Nanobody mutations on the active-site face of Chlamydia pneumoniae thioredoxin

The target is thioredoxin from Chlamydia pneumoniae, a small protein that reduces disulfide bonds through a pair of active-site cysteines. The binder is a nanobody. Every structure and every binding outcome below is a computer prediction; nothing here has been measured at the bench.

Target sequence: MVKIISSENFDSFIASGLVLVDFFAEWCGPCRMLTPILENLAAELPHVTIGKINIDENSKPAETYEVSSIPTLILFKDGNEVARVVGLKDKEFLTNLINKHA
Starting nanobody sequence: DVQLVESGGGSVQAGGSLRLSCAASGRTSDIYIMAWFRQAPGKEREFVVAIILSGGIASYADSVKGRFTISVDNAKDTVYLQMNSLKPEDTAVYYCAALLYSSKSSADYDYWGLGTQVTVSS

Residues are numbered sequentially along each chain, so the nanobody numbers are not a standard antibody scheme.

The site surrounds the active-site motif. On the target, Trp27 offers a broad aromatic surface next to Cys28, Gly29 and Pro30. Beside it run Ile55, the acidic pair Asp56 and Glu57, and the loop from Val67 to Pro71, with Val86 to Leu88 at the edge.

In the starting model, the nanobody's Ile33, Ala50, Ile52 and Leu99 all pack on target Trp27, and Tyr109 hydrogen-bonds to that residue's backbone. In CDR2, Ile57 sits against Ile55, Ser68 and Ile70, while Ala58 pairs backbone to backbone with Ser68 and Ile70. This design is the first reference. Each trial changes the current reference, and a mutation is carried forward only if predicted binding improves.

1. Q: Would you keep the Leu99Phe variant or drop it? A: Drop it; predicted binding suffers badly, and the reference stays as it is. Leu99, in CDR3, packs on target Trp27. With phenylalanine there, the model no longer settles on a dependable pose. The likely reason is size: the bulkier aromatic ring may not fit the space leucine fills.

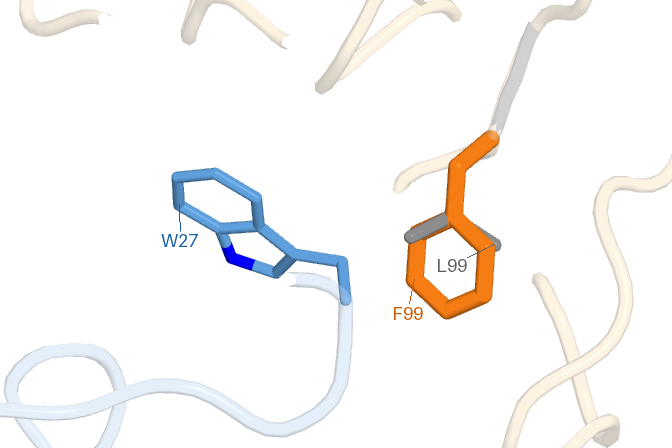
Leu99Phe beside target Trp27, laid onto the earlier design's pose, with the old side chain gray, the new one orange and the target residue blue. Each close-up shows one of several predicted models, with close polar atoms joined by dashes; the text follows the consensus of the predictions, so the two can differ.

2. Q: quick q: does Ile52Arg make the binder bind the target better? A: Yes, predicted binding goes up, and Ile52Arg joins the reference. Ile52, in CDR2, packs on target Trp27; Arg52 makes only light contact with Trp27, Ile55 and Asp56. The gain plausibly comes from placing a positive charge near the negative Asp56, though no firm salt bridge is modelled at this stage.

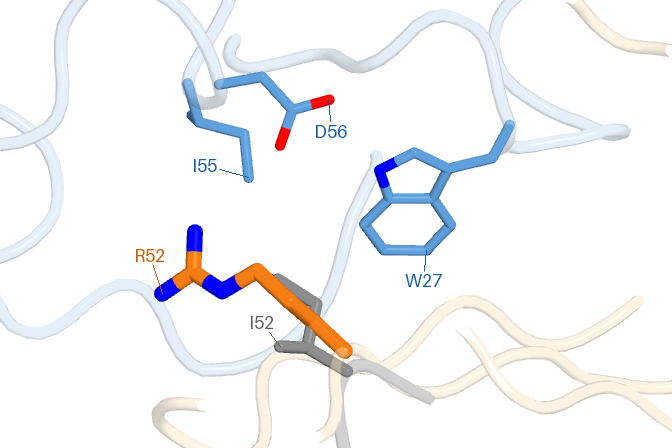
Ile52Arg with target residues Trp27, Ile55 and Asp56.

3. Q: Which direction does the affinity for the target move with Ala50Leu? A: Sharply downward, by prediction, so the reference keeps Ala50. This small CDR2 residue packs on target Trp27. Once it becomes leucine, the modelled complex has no reliable arrangement. Leucine is considerably larger, and the simplest inference is that there is little room for it.

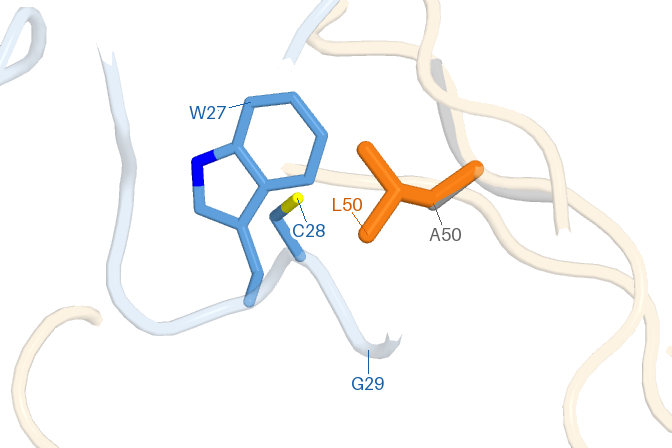
Ala50Leu near target residues Trp27, Cys28 and Gly29, laid onto the earlier design's pose.

4. Q: How does Arg52Phe change affinity for the target? A: It probably lowers it a great deal, and Arg52 stays in the reference. Arg52 lightly touches target Trp27, Ile55 and Asp56. The phenylalanine version gives no trustworthy pose. Phenylalanine could in principle suit Trp27, but it has no charge to offer Asp56, which may be part of the loss.

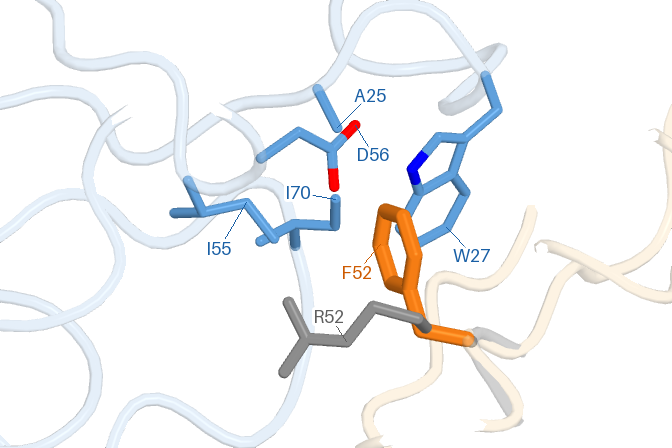
Arg52Phe near target residues Ala25, Trp27, Ile55, Asp56 and Ile70, laid onto the earlier design's pose.

5. Q: Is the Ser59Arg variant predicted to strengthen or weaken binding to the target? A: Predicted to weaken it, and heavily; the reference is unchanged. Ser59, in CDR2, packs on target Cys28 and Ile70, and its side chain hydrogen-bonds to the backbone of Ile70. With arginine, the model cannot place the binder with any certainty. A long, charged side chain is probably too big for a spot that serine fills neatly.

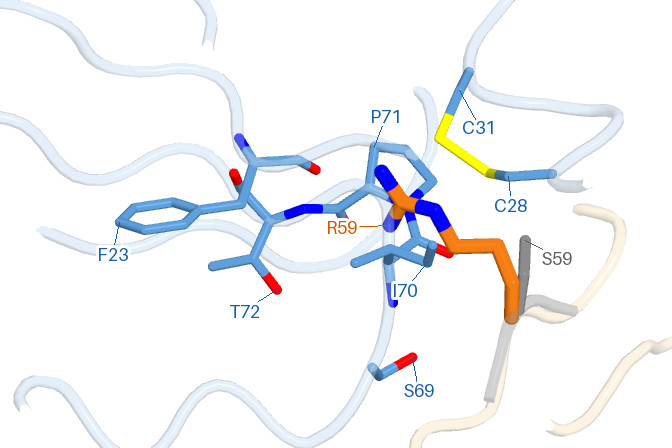
Ser59Arg near target residues Phe23, Cys28, Cys31, Ser69, Ile70, Pro71 and Thr72, laid onto the earlier design's pose.

6. Q: Would you keep the Arg52Met variant or drop it? A: Drop it; predicted binding suffers, though less severely than with phenylalanine at this position. Met52 brushes the same target residues as Arg52: Trp27, Ile55 and Asp56. With contacts this similar, the missing positive charge near Asp56 is the likeliest difference. The reference keeps Arg52.

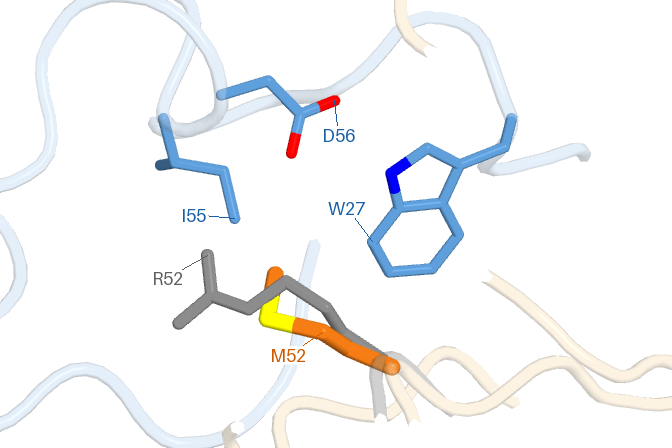
Arg52Met with target residues Trp27, Ile55 and Asp56.

7. Q: quick q: does Ile33Met make the binder bind the target better? A: No, it is predicted to bind far worse, and the reference keeps Ile33. This CDR1 residue packs on target Trp27. Methionine is also greasy, yet the model loses its firm pose. Methionine is longer and more flexible than isoleucine, so shape may matter here as much as greasiness.

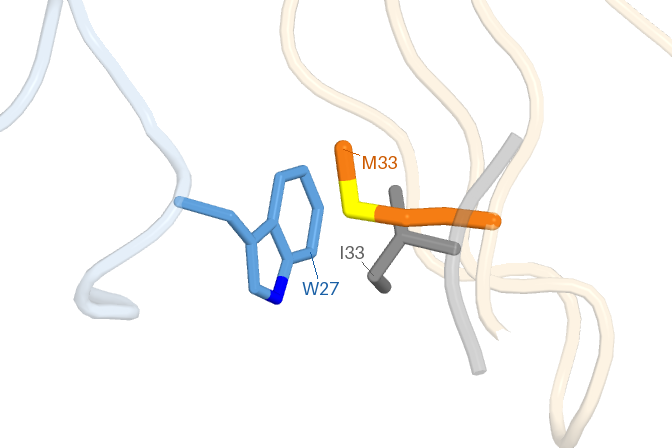
Ile33Met beside target Trp27.

8. Q: Which direction does the affinity for the target move with Ile33Gly? A: Steeply downward, by prediction, and Ile33 remains in the reference. Glycine has no side chain, so it cannot supply the packing that Ile33 gives target Trp27. That missing greasy surface is the probable reason the model finds no convincing pose.

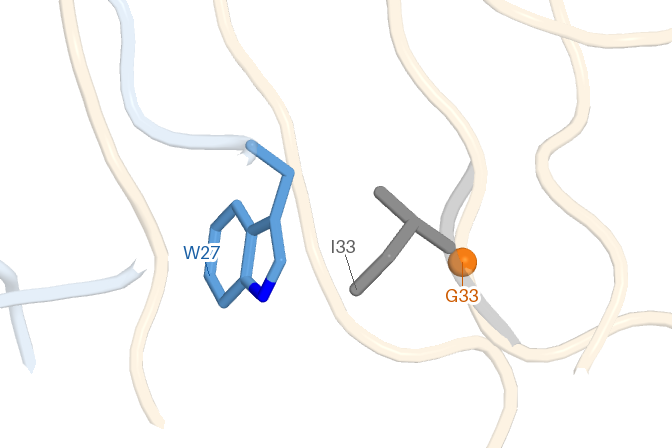
Ile33Gly beside target Trp27, laid onto the earlier design's pose.

9. Q: How does Ala58Leu change affinity for the target? A: It probably raises it by a large margin, and Ala58Leu joins Ile52Arg in the reference. Residue 58, in CDR2, bonds backbone to backbone with target Ser68 and Ile70, and its backbone also hydrogen-bonds to Ser69. All of this is the same before and after. The listed contacts therefore don't explain the gain; the larger, greasier side chain may help in a way they miss.

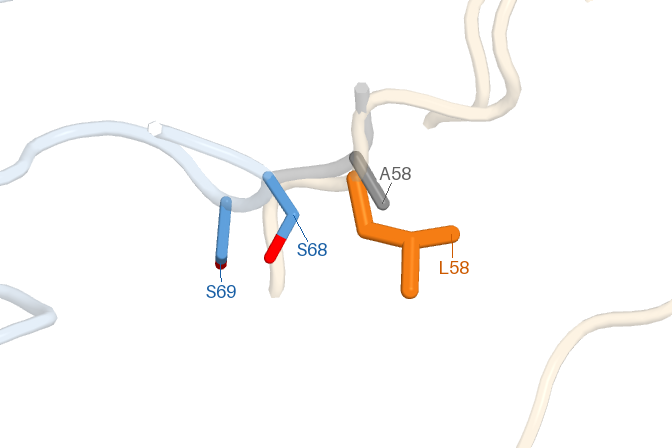
Ala58Leu with target residues Ser68 and Ser69.

10. Q: Is the Tyr109Ile variant predicted to strengthen or weaken binding to the target? A: Predicted to weaken it greatly, so the reference keeps Tyr109. This CDR3 tyrosine hydrogen-bonds through its side chain to the backbone of target Trp27. Isoleucine's side chain cannot form that bond; it packs on Gly29 and Pro30 instead. The whole pose shifts, and the binder's Leu99 loses its packing on Trp27.

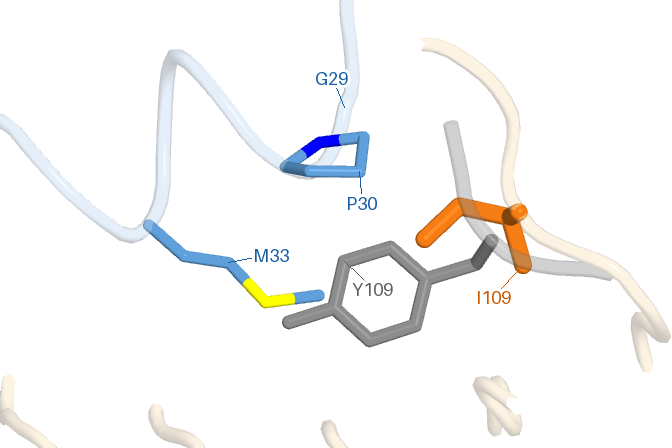
Tyr109Ile near target residues Gly29, Pro30 and Met33, with the old binder laid onto the new pose.

11. Q: Would you keep the Ile57Gln variant or drop it? A: Drop it; predicted binding suffers badly. In the reference, Ile57 of CDR2 packs on target Ile55 and Ile70. Gln57 leans on Trp27 and Ser68 instead. Elsewhere, Leu58 loses its backbone hydrogen bond to Ser69, and Leu99 its packing on Trp27. A polar side chain is probably a poor swap beside two isoleucines.

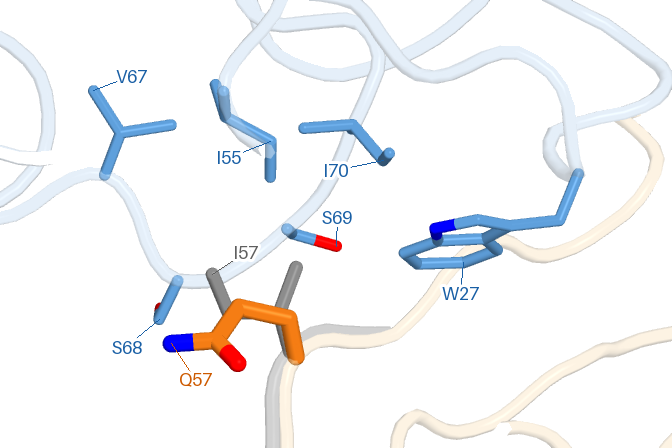
Ile57Gln with target residues Trp27, Ile55, Val67, Ser68, Ser69 and Ile70.

12. Q: quick q: does Tyr32Phe make the binder bind the target better? A: No, predicted binding stays about the same, and the reference keeps Tyr32. In CDR1, Tyr32 packs on target Asp56 and hydrogen-bonds to it. Phenylalanine lacks the hydroxyl, so the bond goes but the packing stays. Ile57 also gains packing on Trp27 and Ser68, which may offset the loss.

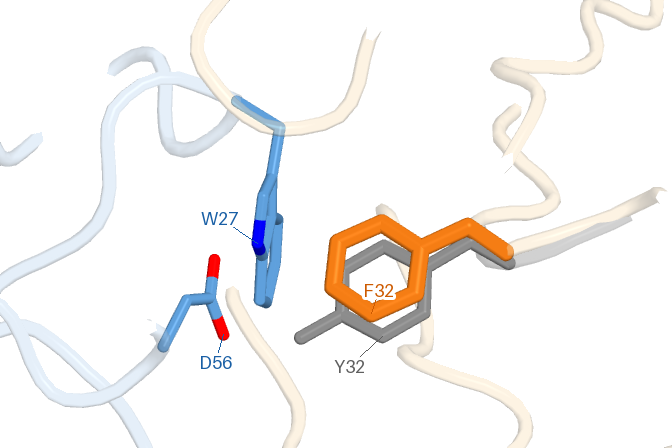
Tyr32Phe with target residues Trp27 and Asp56.

13. Q: Which direction does the affinity for the target move with Ile57Ser? A: Far downward, by prediction, and Ile57 stays. Serine is both smaller and more polar than isoleucine, so it probably cannot replace the greasy packing on target Ile55 and Ile70. No well-defined pose comes out of the model.

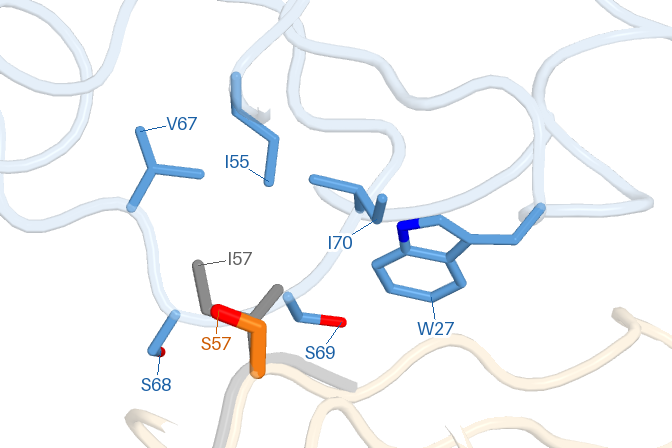
Ile57Ser near target residues Trp27, Ile55, Val67, Ser68, Ser69 and Ile70, laid onto the earlier design's pose.

14. Q: How does Ser105Arg change affinity for the target? A: It probably leaves it unchanged, so the reference stays put. Ser105, in CDR3, only grazes target Glu26 and Glu57. Arg105 packs on Glu57 and forms a salt bridge with it, as opposite charges readily do. The contacts don't show why this extra bond brings no predicted gain.

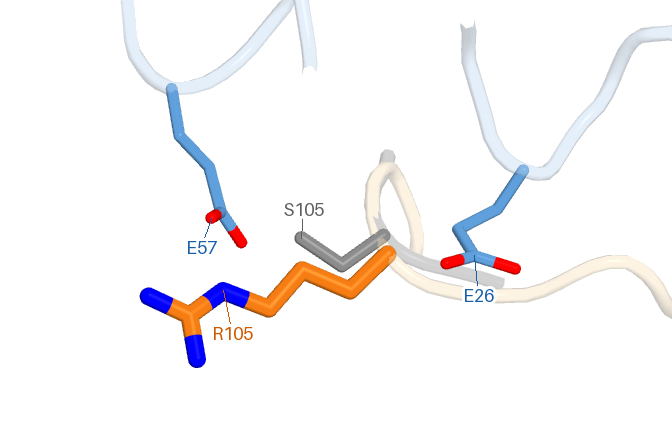
Ser105Arg with target residues Glu26 and Glu57.

15. Q: Is the Tyr109Arg variant predicted to strengthen or weaken binding to the target? A: Predicted to weaken it severely; Tyr109 remains. Arg109 has no lasting contact with the target, so the tyrosine's hydrogen bond to the backbone of Trp27 disappears. Tyr32 loses its packing on Asp56 and Leu99 its packing on Trp27, while Ile57 gains some on Trp27. Arginine's charge and length apparently don't suit this spot.

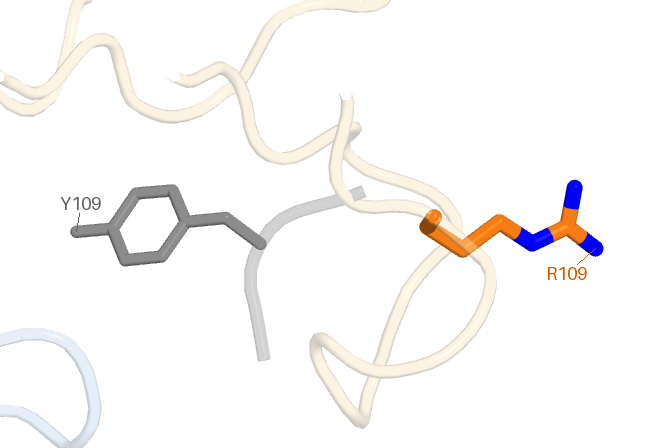
Tyr109Arg, with the old binder laid onto the new pose; no target residue is close enough to be drawn.

16. Q: Would you keep the Arg52Met variant, now retested with Leu58 in the reference, or drop it? A: Drop it; predicted binding suffers again. In this reference, Arg52 packs on target Trp27 and makes a salt bridge with Asp56. Met52 only skims Trp27, Ile55 and Asp56. Ile57 gains packing on Ser68 and Leu58 on Ser69, but apparently not enough to make up for the lost charge pairing.

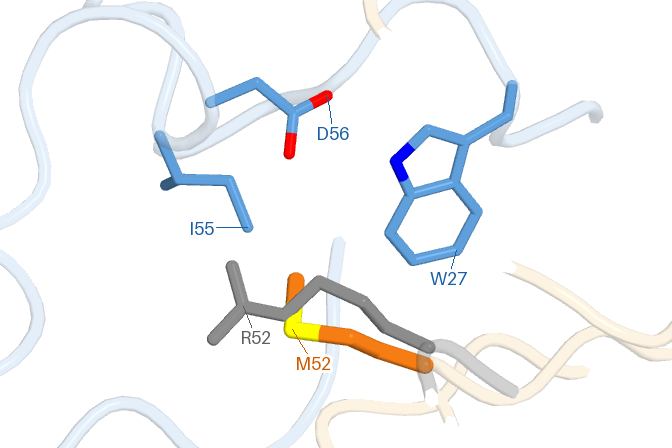
Arg52Met, in the reference carrying Leu58, with target residues Trp27, Ile55 and Asp56.

17. Q: quick q: does Ile57Asn make the binder bind the target better? A: No, it is predicted to bind far worse, and Ile57 stays. Asn57 packs on target Trp27 and Ile55 and hydrogen-bonds to the backbone of Val67 and Ser68. The binder's Asp62 also gains a hydrogen bond to the backbone of Leu88 and packs on it. Against that, Arg52 loses its packing on Trp27 and Leu58 its backbone bond to Ser69. New polar bonds seem not to repay the lost greasy contact with Ile70.

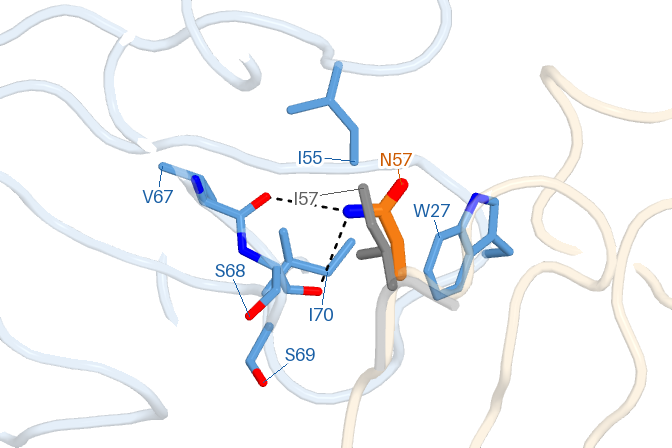
Ile57Asn with target residues Trp27, Ile55, Val67, Ser68, Ser69 and Ile70.

18. Q: Which direction does the affinity for the target move with Ile57Tyr? A: Nowhere, by prediction; it stays put, and so does the reference. Tyr57 packs on target Trp27, Ile55, Ala62, Val67 and Ser68, a wider spread than Ile57 has. Leu58, however, loses its backbone hydrogen bond to Ser69. The large aromatic surface may roughly balance that loss.

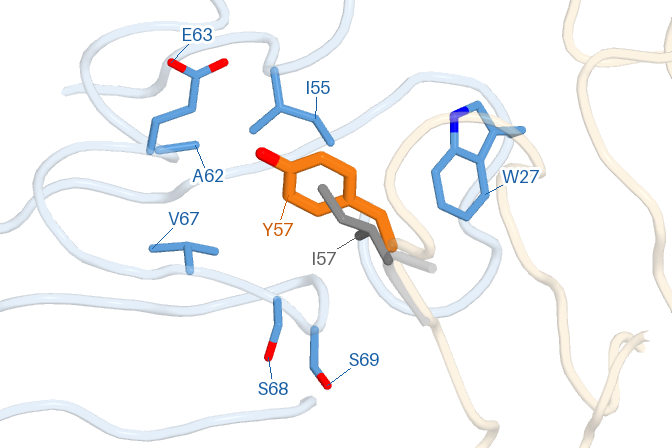
Ile57Tyr with target residues Trp27, Ile55, Ala62, Glu63, Val67, Ser68 and Ser69.

19. Q: How does Ile33Val change affinity for the target? A: It probably raises it, and Ile33Val joins the reference. Val33 still packs on target Trp27, as Ile33 does. Ile57 gains packing on Ser68, and Tyr109 now packs on Trp27 as well as bonding to its backbone. Valine is slightly smaller but still branched and greasy, which may let its neighbors settle closer.

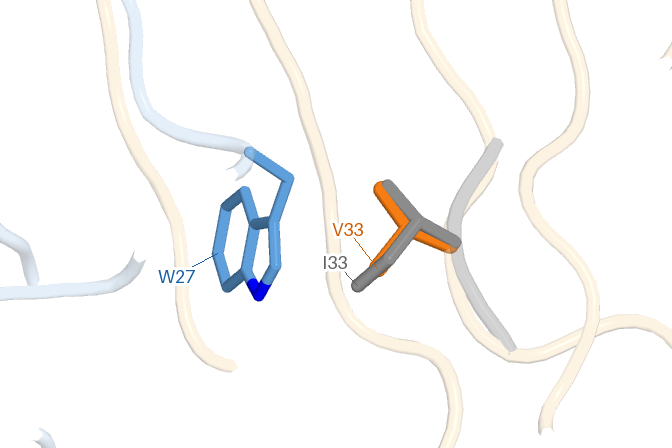
Ile33Val beside target Trp27.

The best design overall carries Ile33Val + Ile52Arg + Ala58Leu, and it is predicted to bind far better than the starting nanobody.

Final nanobody sequence: DVQLVESGGGSVQAGGSLRLSCAASGRTSDIYVMAWFRQAPGKEREFVVAIRLSGGILSYADSVKGRFTISVDNAKDTVYLQMNSLKPEDTAVYYCAALLYSSKSSADYDYWGLGTQVTVSS

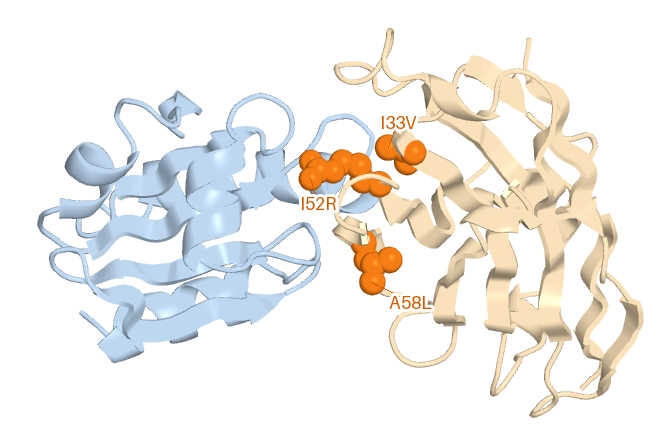
The whole final complex, with the target pale blue, the binder pale orange and the side chains that differ from the start shown as orange spheres.

What does this target want from a binder? Above all, the predictions favor a close, greasy fit around target Trp27. Position 33 does best with a compact, branched side chain: valine beats isoleucine, while methionine and glycine both fail badly in the model. Position 50 favors small alanine over leucine, and position 99 favors leucine over phenylalanine.

Position 52 favors a positive charge facing Asp56. Arginine is predicted to beat isoleucine, phenylalanine and methionine, the last in two different references. Charge alone is no guarantee, though, since an arginine at position 105 pairs with Glu57 without any predicted benefit.

Position 57 needs a sizeable, largely greasy surface against Ile55 and its surroundings. Isoleucine and tyrosine come out about level, while glutamine, serine and asparagine are all predicted to cost a lot. At position 58, leucine is strongly favored over alanine for reasons the contacts leave open, and the backbone pairing with Ser68 and Ile70 is worth preserving.

Position 109 favors tyrosine, which reaches the backbone of Trp27; isoleucine and arginine both lose that bond. Position 59 favors small, polar serine over arginine. Position 32 appears tolerant, as phenylalanine does about as well as tyrosine.

What the predictions warn against is extra bulk at positions 50, 59 and 99, small or polar replacements at position 57, and trusting a new hydrogen bond or salt bridge to improve binding by itself.